# Designing a minibinder against a DUF4304 domain-containing protein

The target is a DUF4304 domain-containing protein from Eubacteriales.

Target sequence: MTKQEFKEFCHEEFTKRGFKKRRNMWYLQGKGLLCGMYLQKSMSEAFYVEYDFFFGDFSNVKKYPTTYDSDVYRRIGVLTKEDKTLTGLIDYELYTPDELRPYFDKAFEEHIMPAIHYGKSCILKEADYYYHLFADDEWEEFLEKLKED

Starting binder sequence: MKFESLDEVKEYLRENIGNLSEETVVGVILEIFKFLIAAEEREDDDDAEKALQLMVIAGSVHPGAASLLPPPFRRRFLRLVLFGDFPPDALRQ

All structures and binding outcomes described here are computational predictions, not measurements.

1. Compared with the starting design, which is the first baseline, the binder carrying E49F/L80T shows a large loss of predicted affinity. In the baseline, binder Glu49 on helix 3 forms a salt bridge with target Lys41, lies against Met43 and hydrogen-bonds to the backbone of Ser44. Binder Leu80 on helix 5 rests on target Gln40. Phenylalanine cannot make those polar bonds, and threonine offers less nonpolar surface than leucine. The variant has no reliable pose, so either change could be responsible.

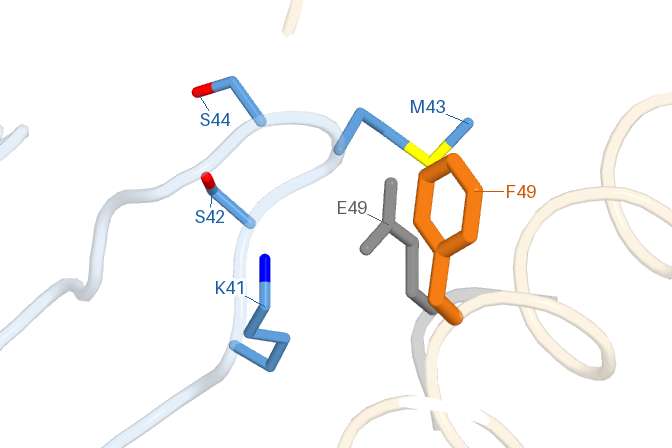
E49F beside target Lys41, Ser42, Met43 and Ser44, with the old side chain in gray, the new one in orange and target residues in blue. Each close-up shows one of several predicted models, with close polar atoms joined by dashes; the text follows the consensus of the predictions, so the two can differ.

2. In the computational screen, E43L/E49A is predicted to weaken binding greatly. Binder Glu43, in a loop, pairs with target Lys21, whereas leucine only leans on Asn24. Binder Ala49 still touches target Met43 but gives up the bonds to Lys41 and Ser44. Both mutations remove an acid facing a lysine, which suggests that nonpolar contact is a poor substitute here.

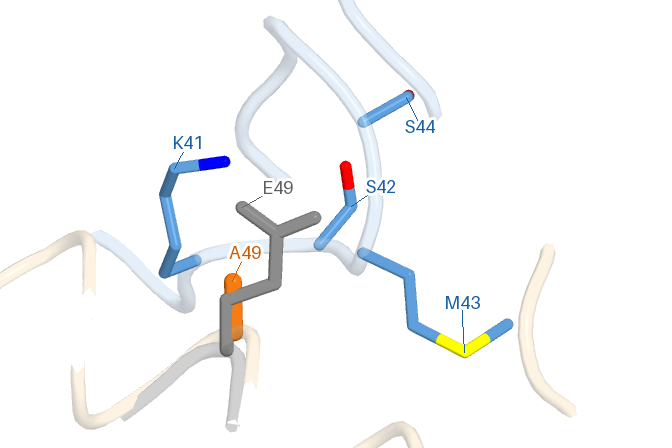
E49A with target Lys41, Ser42, Met43 and Ser44.

3. For F73V/F83Y, the predicted binding verdict is neutral, and the baseline stays. Both positions lie on binder helix 5. Phe73 contacts target Tyr68, and the smaller valine makes no steady contact. Binder Phe83 rests against target Leu133, while tyrosine instead forms a backbone hydrogen bond with target Arg75. Neither original contact appears essential, although a gain and a loss could be cancelling.

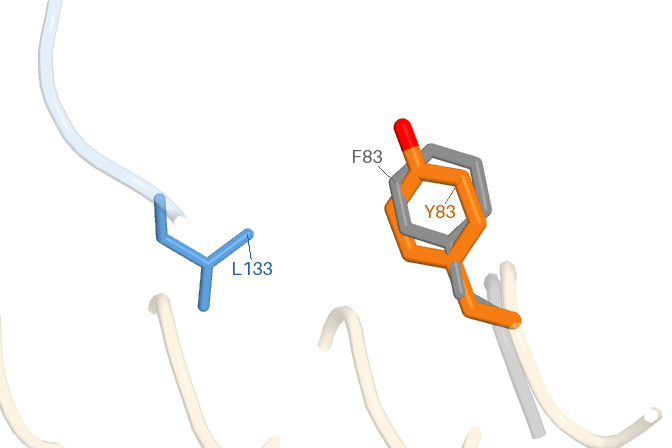
F83Y with target Leu133.

4. I37Y/E49W/D89N yields a binder predicted to grip the target far less firmly than the baseline. On binder helix 2, Tyr37 keeps the isoleucine's contact with target Tyr68. Binder Trp49 spreads over target Lys41, Met43 and Glu45 and bonds to the Met43 backbone, but has no salt bridge. Binder Asn89, at a previously unengaged loop position, reaches target Tyr130 and Tyr131. The pose shifts, parting binder Phe33 from target Tyr68 and binder Glu40 from target Asn24. The new contacts apparently fail to repay these losses.

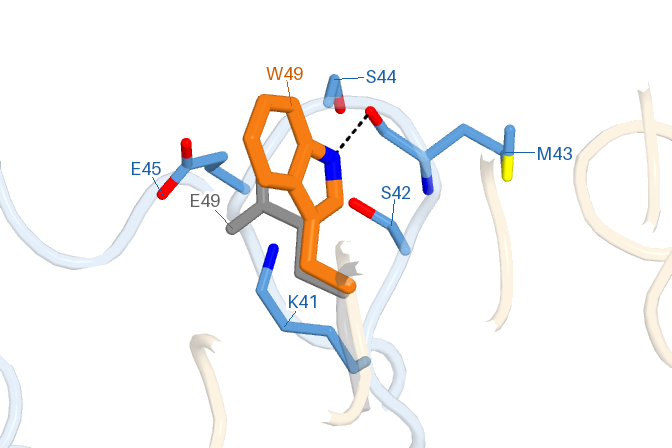
E49W with target Lys41, Ser42, Met43, Ser44 and Glu45.

5. Relative to the baseline, the binder carrying E43D/F73E shows a steep fall in predicted affinity. No dependable pose emerges. Aspartate keeps the charge of binder Glu43 but is one carbon shorter, and may not reach target Lys21. Binder Glu73 puts a charge where a ring met target Tyr68. Since valine was tolerated there in trial 3, losing the ring alone is an unlikely explanation.

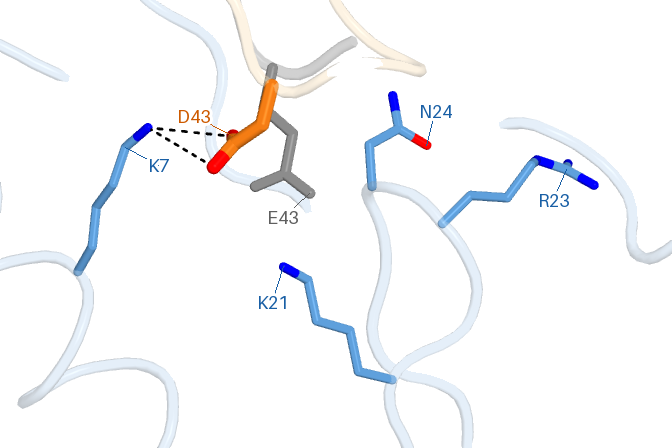
E43D with target Lys7, Lys21, Arg23 and Asn24.

6. D45W/R79I is predicted to weaken binding substantially. On binder helix 3, Asp45 sits against target Lys3, Lys41 and Phe47 and forms salt bridges with Lys3 and Lys7. Tryptophan preserves the packing but not the charge pairing. On binder helix 5, Arg79 pairs with target Glu50 and Asp52 and hydrogen-bonds to Thr67, while isoleucine retains only its contact with Tyr73. Both sites seem to need polar partners, though their effects cannot be separated.

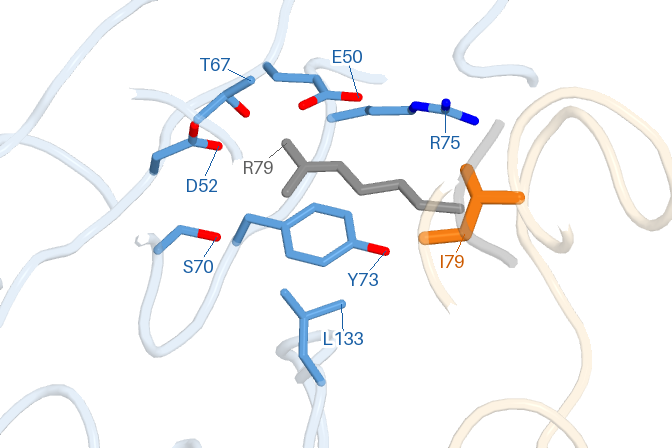
R79I with target Glu50, Asp52, Thr67, Ser70, Tyr73, Arg75 and Leu133.

7. For E43D/D46E/E49D, the computed verdict on binding is strongly unfavorable. The model cannot place this variant with confidence, even though every charge is conserved. The binder acids that pair with target Lys21 and Lys41 are shortened, and Asp46, which only grazes target Lys3, is lengthened. The result suggests that reach matters as well as charge.

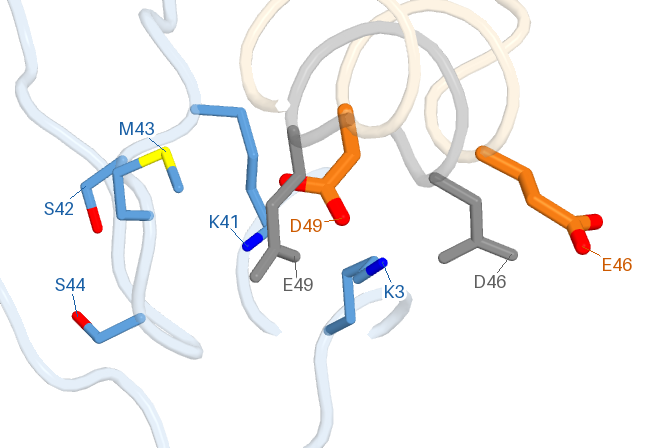
E49D and D46E with target Lys3, Lys41, Ser42, Met43 and Ser44.

8. G18P/Q53K yields a binder expected to grip the target more firmly, and it becomes the baseline. Binder position 18 lies in a loop and has no steady target contact before or after; proline may stiffen that loop. On helix 3, Lys53 lies against target Met43 as glutamine did. Binder Val56 joins it there and Glu43 gains contact with target Asn24, while the salt bridge from binder Arg74 to target Glu138 disappears. Similar changes accompanied the neutral trial 3, so the contacts do not clearly explain the gain.

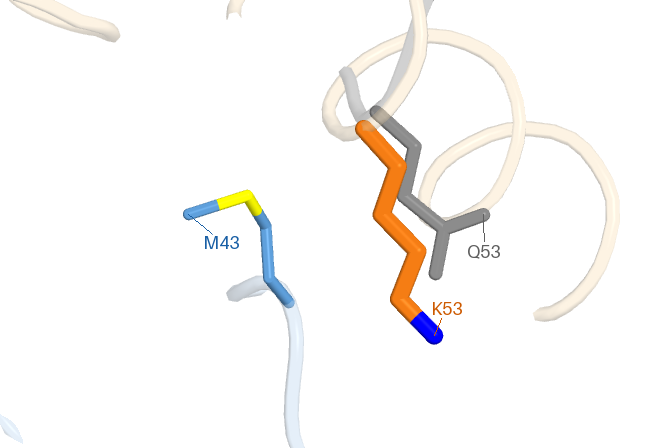
Q53K with target Met43.

9. Against this baseline, the binder carrying L36Y/P87L/A90V shows a large drop in modelled affinity. Binder Leu36 on helix 2 only brushes target Tyr68, and tyrosine adds little beyond a faint touch on Tyr38. In the binder's terminal loop, Leu87 loses the proline's contact with target Tyr131, and position 90 remains unengaged. The pose moves, taking binder Phe33, Ile37 and Phe73 off target Tyr68. Losing this nonpolar cluster is a plausible cause.

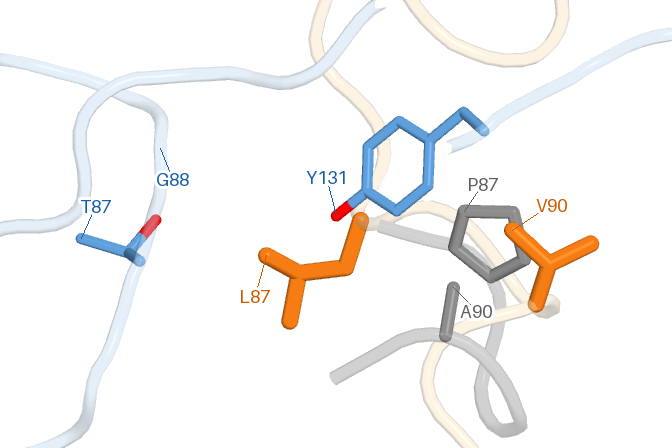
P87L and A90V with target Thr87, Gly88 and Tyr131, the old binder laid onto the new pose.

10. The screen predicts that E41V/R76E weakens binding severely. In the baseline, Glu41 on binder helix 2 pairs with target Arg23, and Arg76 on helix 5 hydrogen-bonds to target Gln40 and Thr67 while lying against Tyr68. Valine removes the salt bridge, and glutamate brings a negative charge near target Glu50. Either could be costly, but there is no trustworthy pose to inspect.

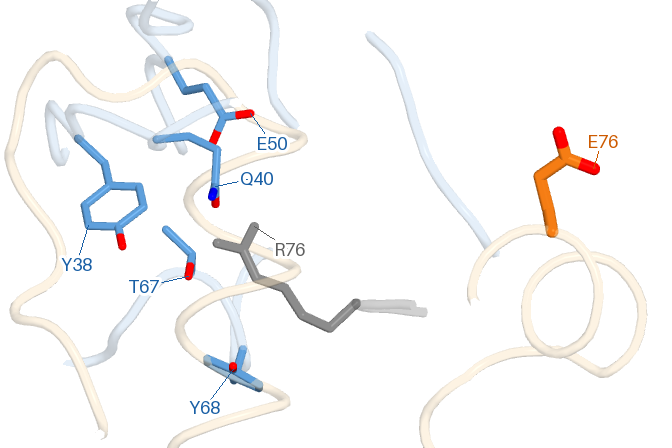
R76E with target Tyr38, Gln40, Glu50, Thr67 and Tyr68, the variant laid onto the earlier design's pose.

11. For F33M/D46T/R92V, the predicted verdict is heavily unfavorable. The complex has no well-defined pose. Binder Asp46 only skims target Lys3, and Arg92 has no steady partner in this baseline. Replacing binder Phe33, whose ring meets target Tyr68, with flexible methionine is the most obvious suspect, although it is not tested alone.

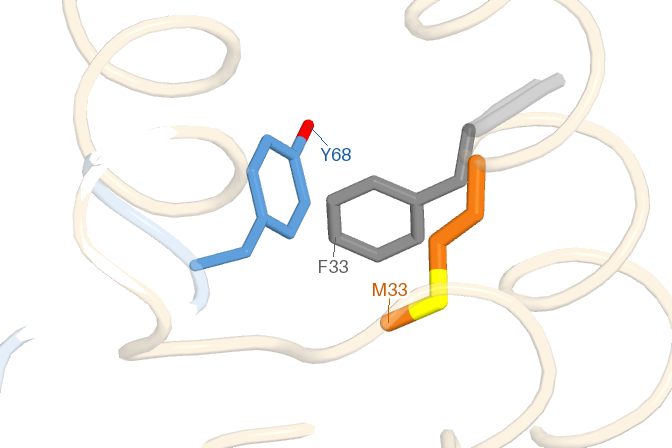
F33M with target Tyr68, the variant laid onto the earlier design's pose.

12. R79Q/F86D yields a binder predicted to grip about as firmly as the baseline, and it is not carried forward. Binder Gln79 trades the arginine's salt bridges for a hydrogen bond to target Glu50, keeps Tyr73 and also touches target Arg75. The binder's loop residue Phe86 covers target Arg75, Gly77, Leu86, Thr87, Gly88 and Tyr131, a surface that aspartate hardly meets. Neither the charge at 79 nor the ring at 86 seems indispensable.

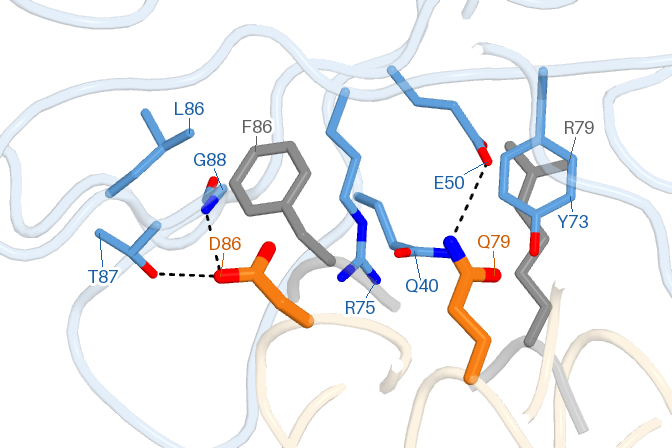
F86D and R79Q with target Gln40, Glu50, Tyr73, Arg75, Leu86, Thr87 and Gly88.

13. Compared with the baseline, the binder carrying E43D/A90Q/R92Y shows a major loss of computed affinity. Binder Asp43 pairs with target Lys7, abandoning the glutamate's contacts with Lys21 and Asn24. Near the binder's end, Gln90 finds no steady partner and Tyr92 only brushes target Phe134 and Asp136. Binder Glu40 also loses its hydrogen bond to target Tyr68. As in trials 5 and 7, the shorter acid at 43 may be a poor fit.

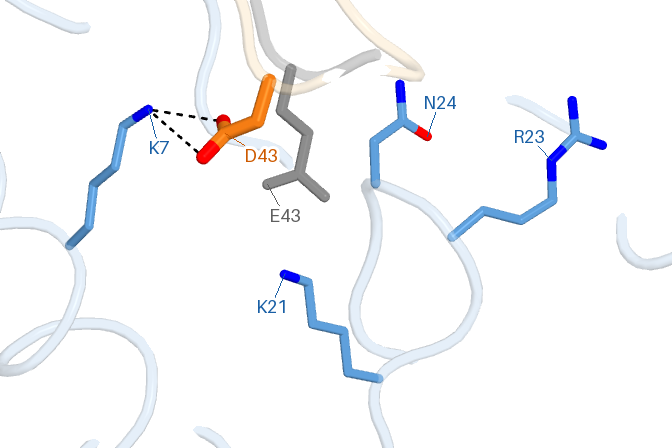
E43D with target Lys7, Lys21, Arg23 and Asn24.

14. D45Q/F86N/P87L is predicted to weaken binding sharply. No convincing pose is found. Glutamine removes the charge that binder Asp45 presents to target Lys3 and Lys7, while the loop mutations replace the Phe86 and Pro87 that rest on target Tyr131. Because a polar residue was tolerated at 86 in trial 12, suspicion falls more on positions 45 and 87.

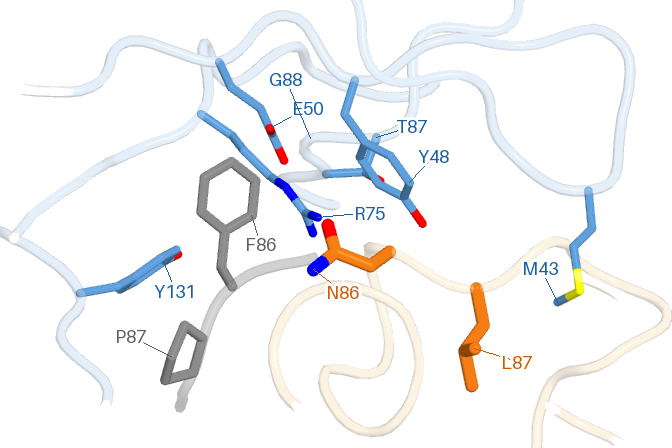
F86N and P87L with target Met43, Tyr48, Glu50, Arg75, Thr87, Gly88 and Tyr131, the variant laid onto the earlier design's pose.

15. For L52Q/F83D, the modelled binding verdict is markedly unfavorable. On binder helix 3, Leu52 lies against target Ser42, whereas glutamine hydrogen-bonds to the Lys41 backbone. Binder Asp83 exchanges the phenylalanine's contact with target Leu133 for a salt bridge with target Arg75. The pose shifts, and binder Val56 leaves target Met43 while Glu43 leaves target Asn24. The new polar bonds may not compensate for the lost packing.

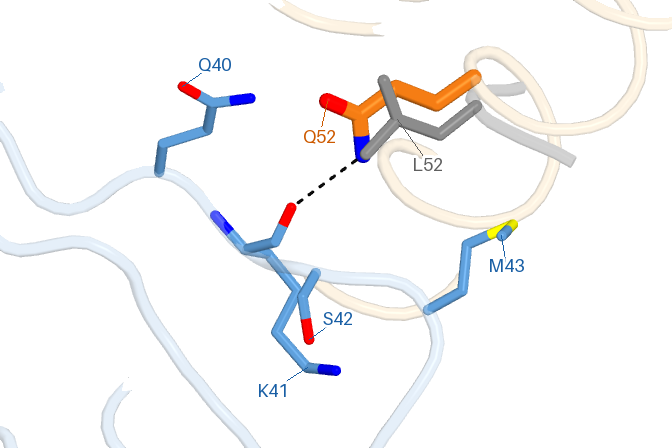
L52Q with target Gln40, Lys41, Ser42 and Met43.

16. A48T/R79Q/F83D yields a binder predicted to hold the target more firmly, and it becomes the baseline. On binder helix 3, Thr48 settles against target Lys41, which alanine scarcely reached. Binder Gln79 hydrogen-bonds to target Gln40 and Glu50 and keeps Tyr73, while Asp83 rests on target Tyr48 and pairs with target Arg75. The pose shifts, bringing binder Leu52 onto target Met43 and breaking the hydrogen bonds of binder Arg76. Removing the positive charge at 79 while adding an acid at 83 plausibly suits target Arg75, though no single mutation can be credited. The result also points to L52Q as the likelier problem in trial 15.

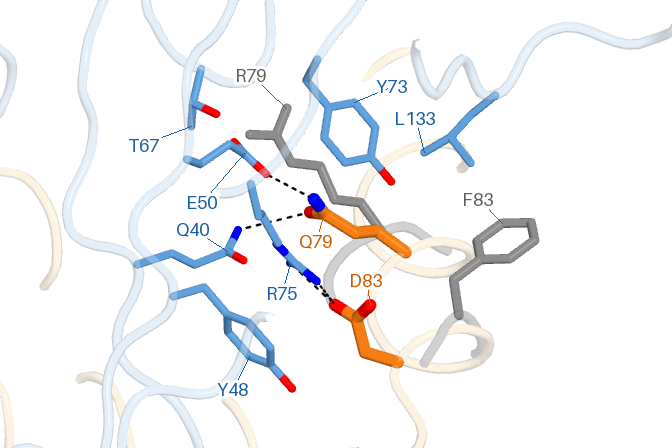
R79Q and F83D with target Gln40, Tyr48, Glu50, Thr67, Tyr73, Arg75 and Leu133.

17. Relative to this baseline, the binder carrying I37L/R76W/Q79Y shows a large loss of predicted affinity. Binder Leu37 and Trp76 both keep contact with target Tyr68, and the tryptophan also reaches Leu133. Binder Tyr79 lies against and hydrogen-bonds to target Arg75, giving up the glutamine's bonds to Gln40 and Glu50. The pose changes and binder Asp83 loses its salt bridge. The bulky rings probably disrupt the polar network on the target's strands.

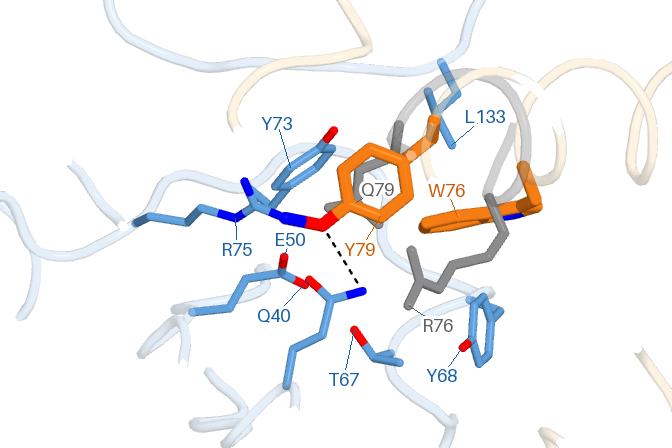
Q79Y and R76W with target Gln40, Glu50, Thr67, Tyr68, Tyr73, Arg75 and Leu133.

18. In the screen, F33I/E43A/R75E is predicted to weaken binding drastically. The variant lacks a credible pose. It removes the binder ring that meets target Tyr68 and the acid that pairs with target Lys21, and reverses the charge of binder Arg75, which lies against target Leu133. Any of these could contribute.

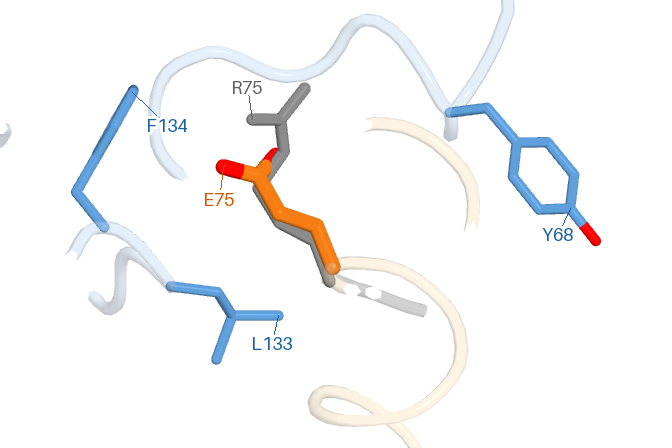
R75E with target Tyr68, Leu133 and Phe134, the variant laid onto the earlier design's pose.

The best design overall is that of trial 16, which carries G18P/A48T/Q53K/R79Q/F83D. It is predicted to bind better than the starting design, and its interface is modelled with confidence.

Final binder sequence: MKFESLDEVKEYLRENIPNLSEETVVGVILEIFKFLIAAEEREDDDDTEKALKLMVIAGSVHPGAASLLPPPFRRRFLQLVLDGDFPPDALRQ

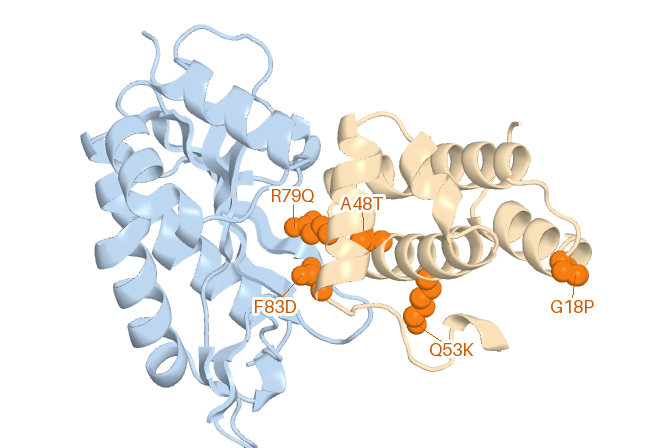
The whole final complex, with the target in pale blue, the binder in pale orange and side chains that differ from the start as orange spheres.

Because mutations were always tested together, the preferences of single positions are inferences. The predictions favor acids facing the target's basic residues: binder Glu41 at Arg23, Glu43 at Lys21, Asp45 at Lys3 and Lys7, and Glu49 at Lys41. Every variant that alters one of these fares much worse, including those that only shorten Glu43 or Glu49.

They also favor close packing around two target residues. Tyr68 is met by binder Phe33, Ile37 and Arg76, with Glu40 hydrogen-bonding to it and to target Tyr38 and Asn24. Target Met43 is surrounded by binder Glu49, Leu52, Lys53, Val56, Asp85 and Pro87. Binder Thr48 adds contact with target Lys41, and binder Arg75 with target Leu133.

On the target's strands, the favored combination is a hydrogen-bonding glutamine at binder position 79, facing Gln40 and Glu50, and an aspartate at 83, facing target Arg75. Binder positions 73 and 86 appear more forgiving. The predictions argue against neutralizing or shortening the key acids, making position 52 polar, placing nonpolar or aromatic side chains at 79, and pulling helix 2 away from target Tyr68.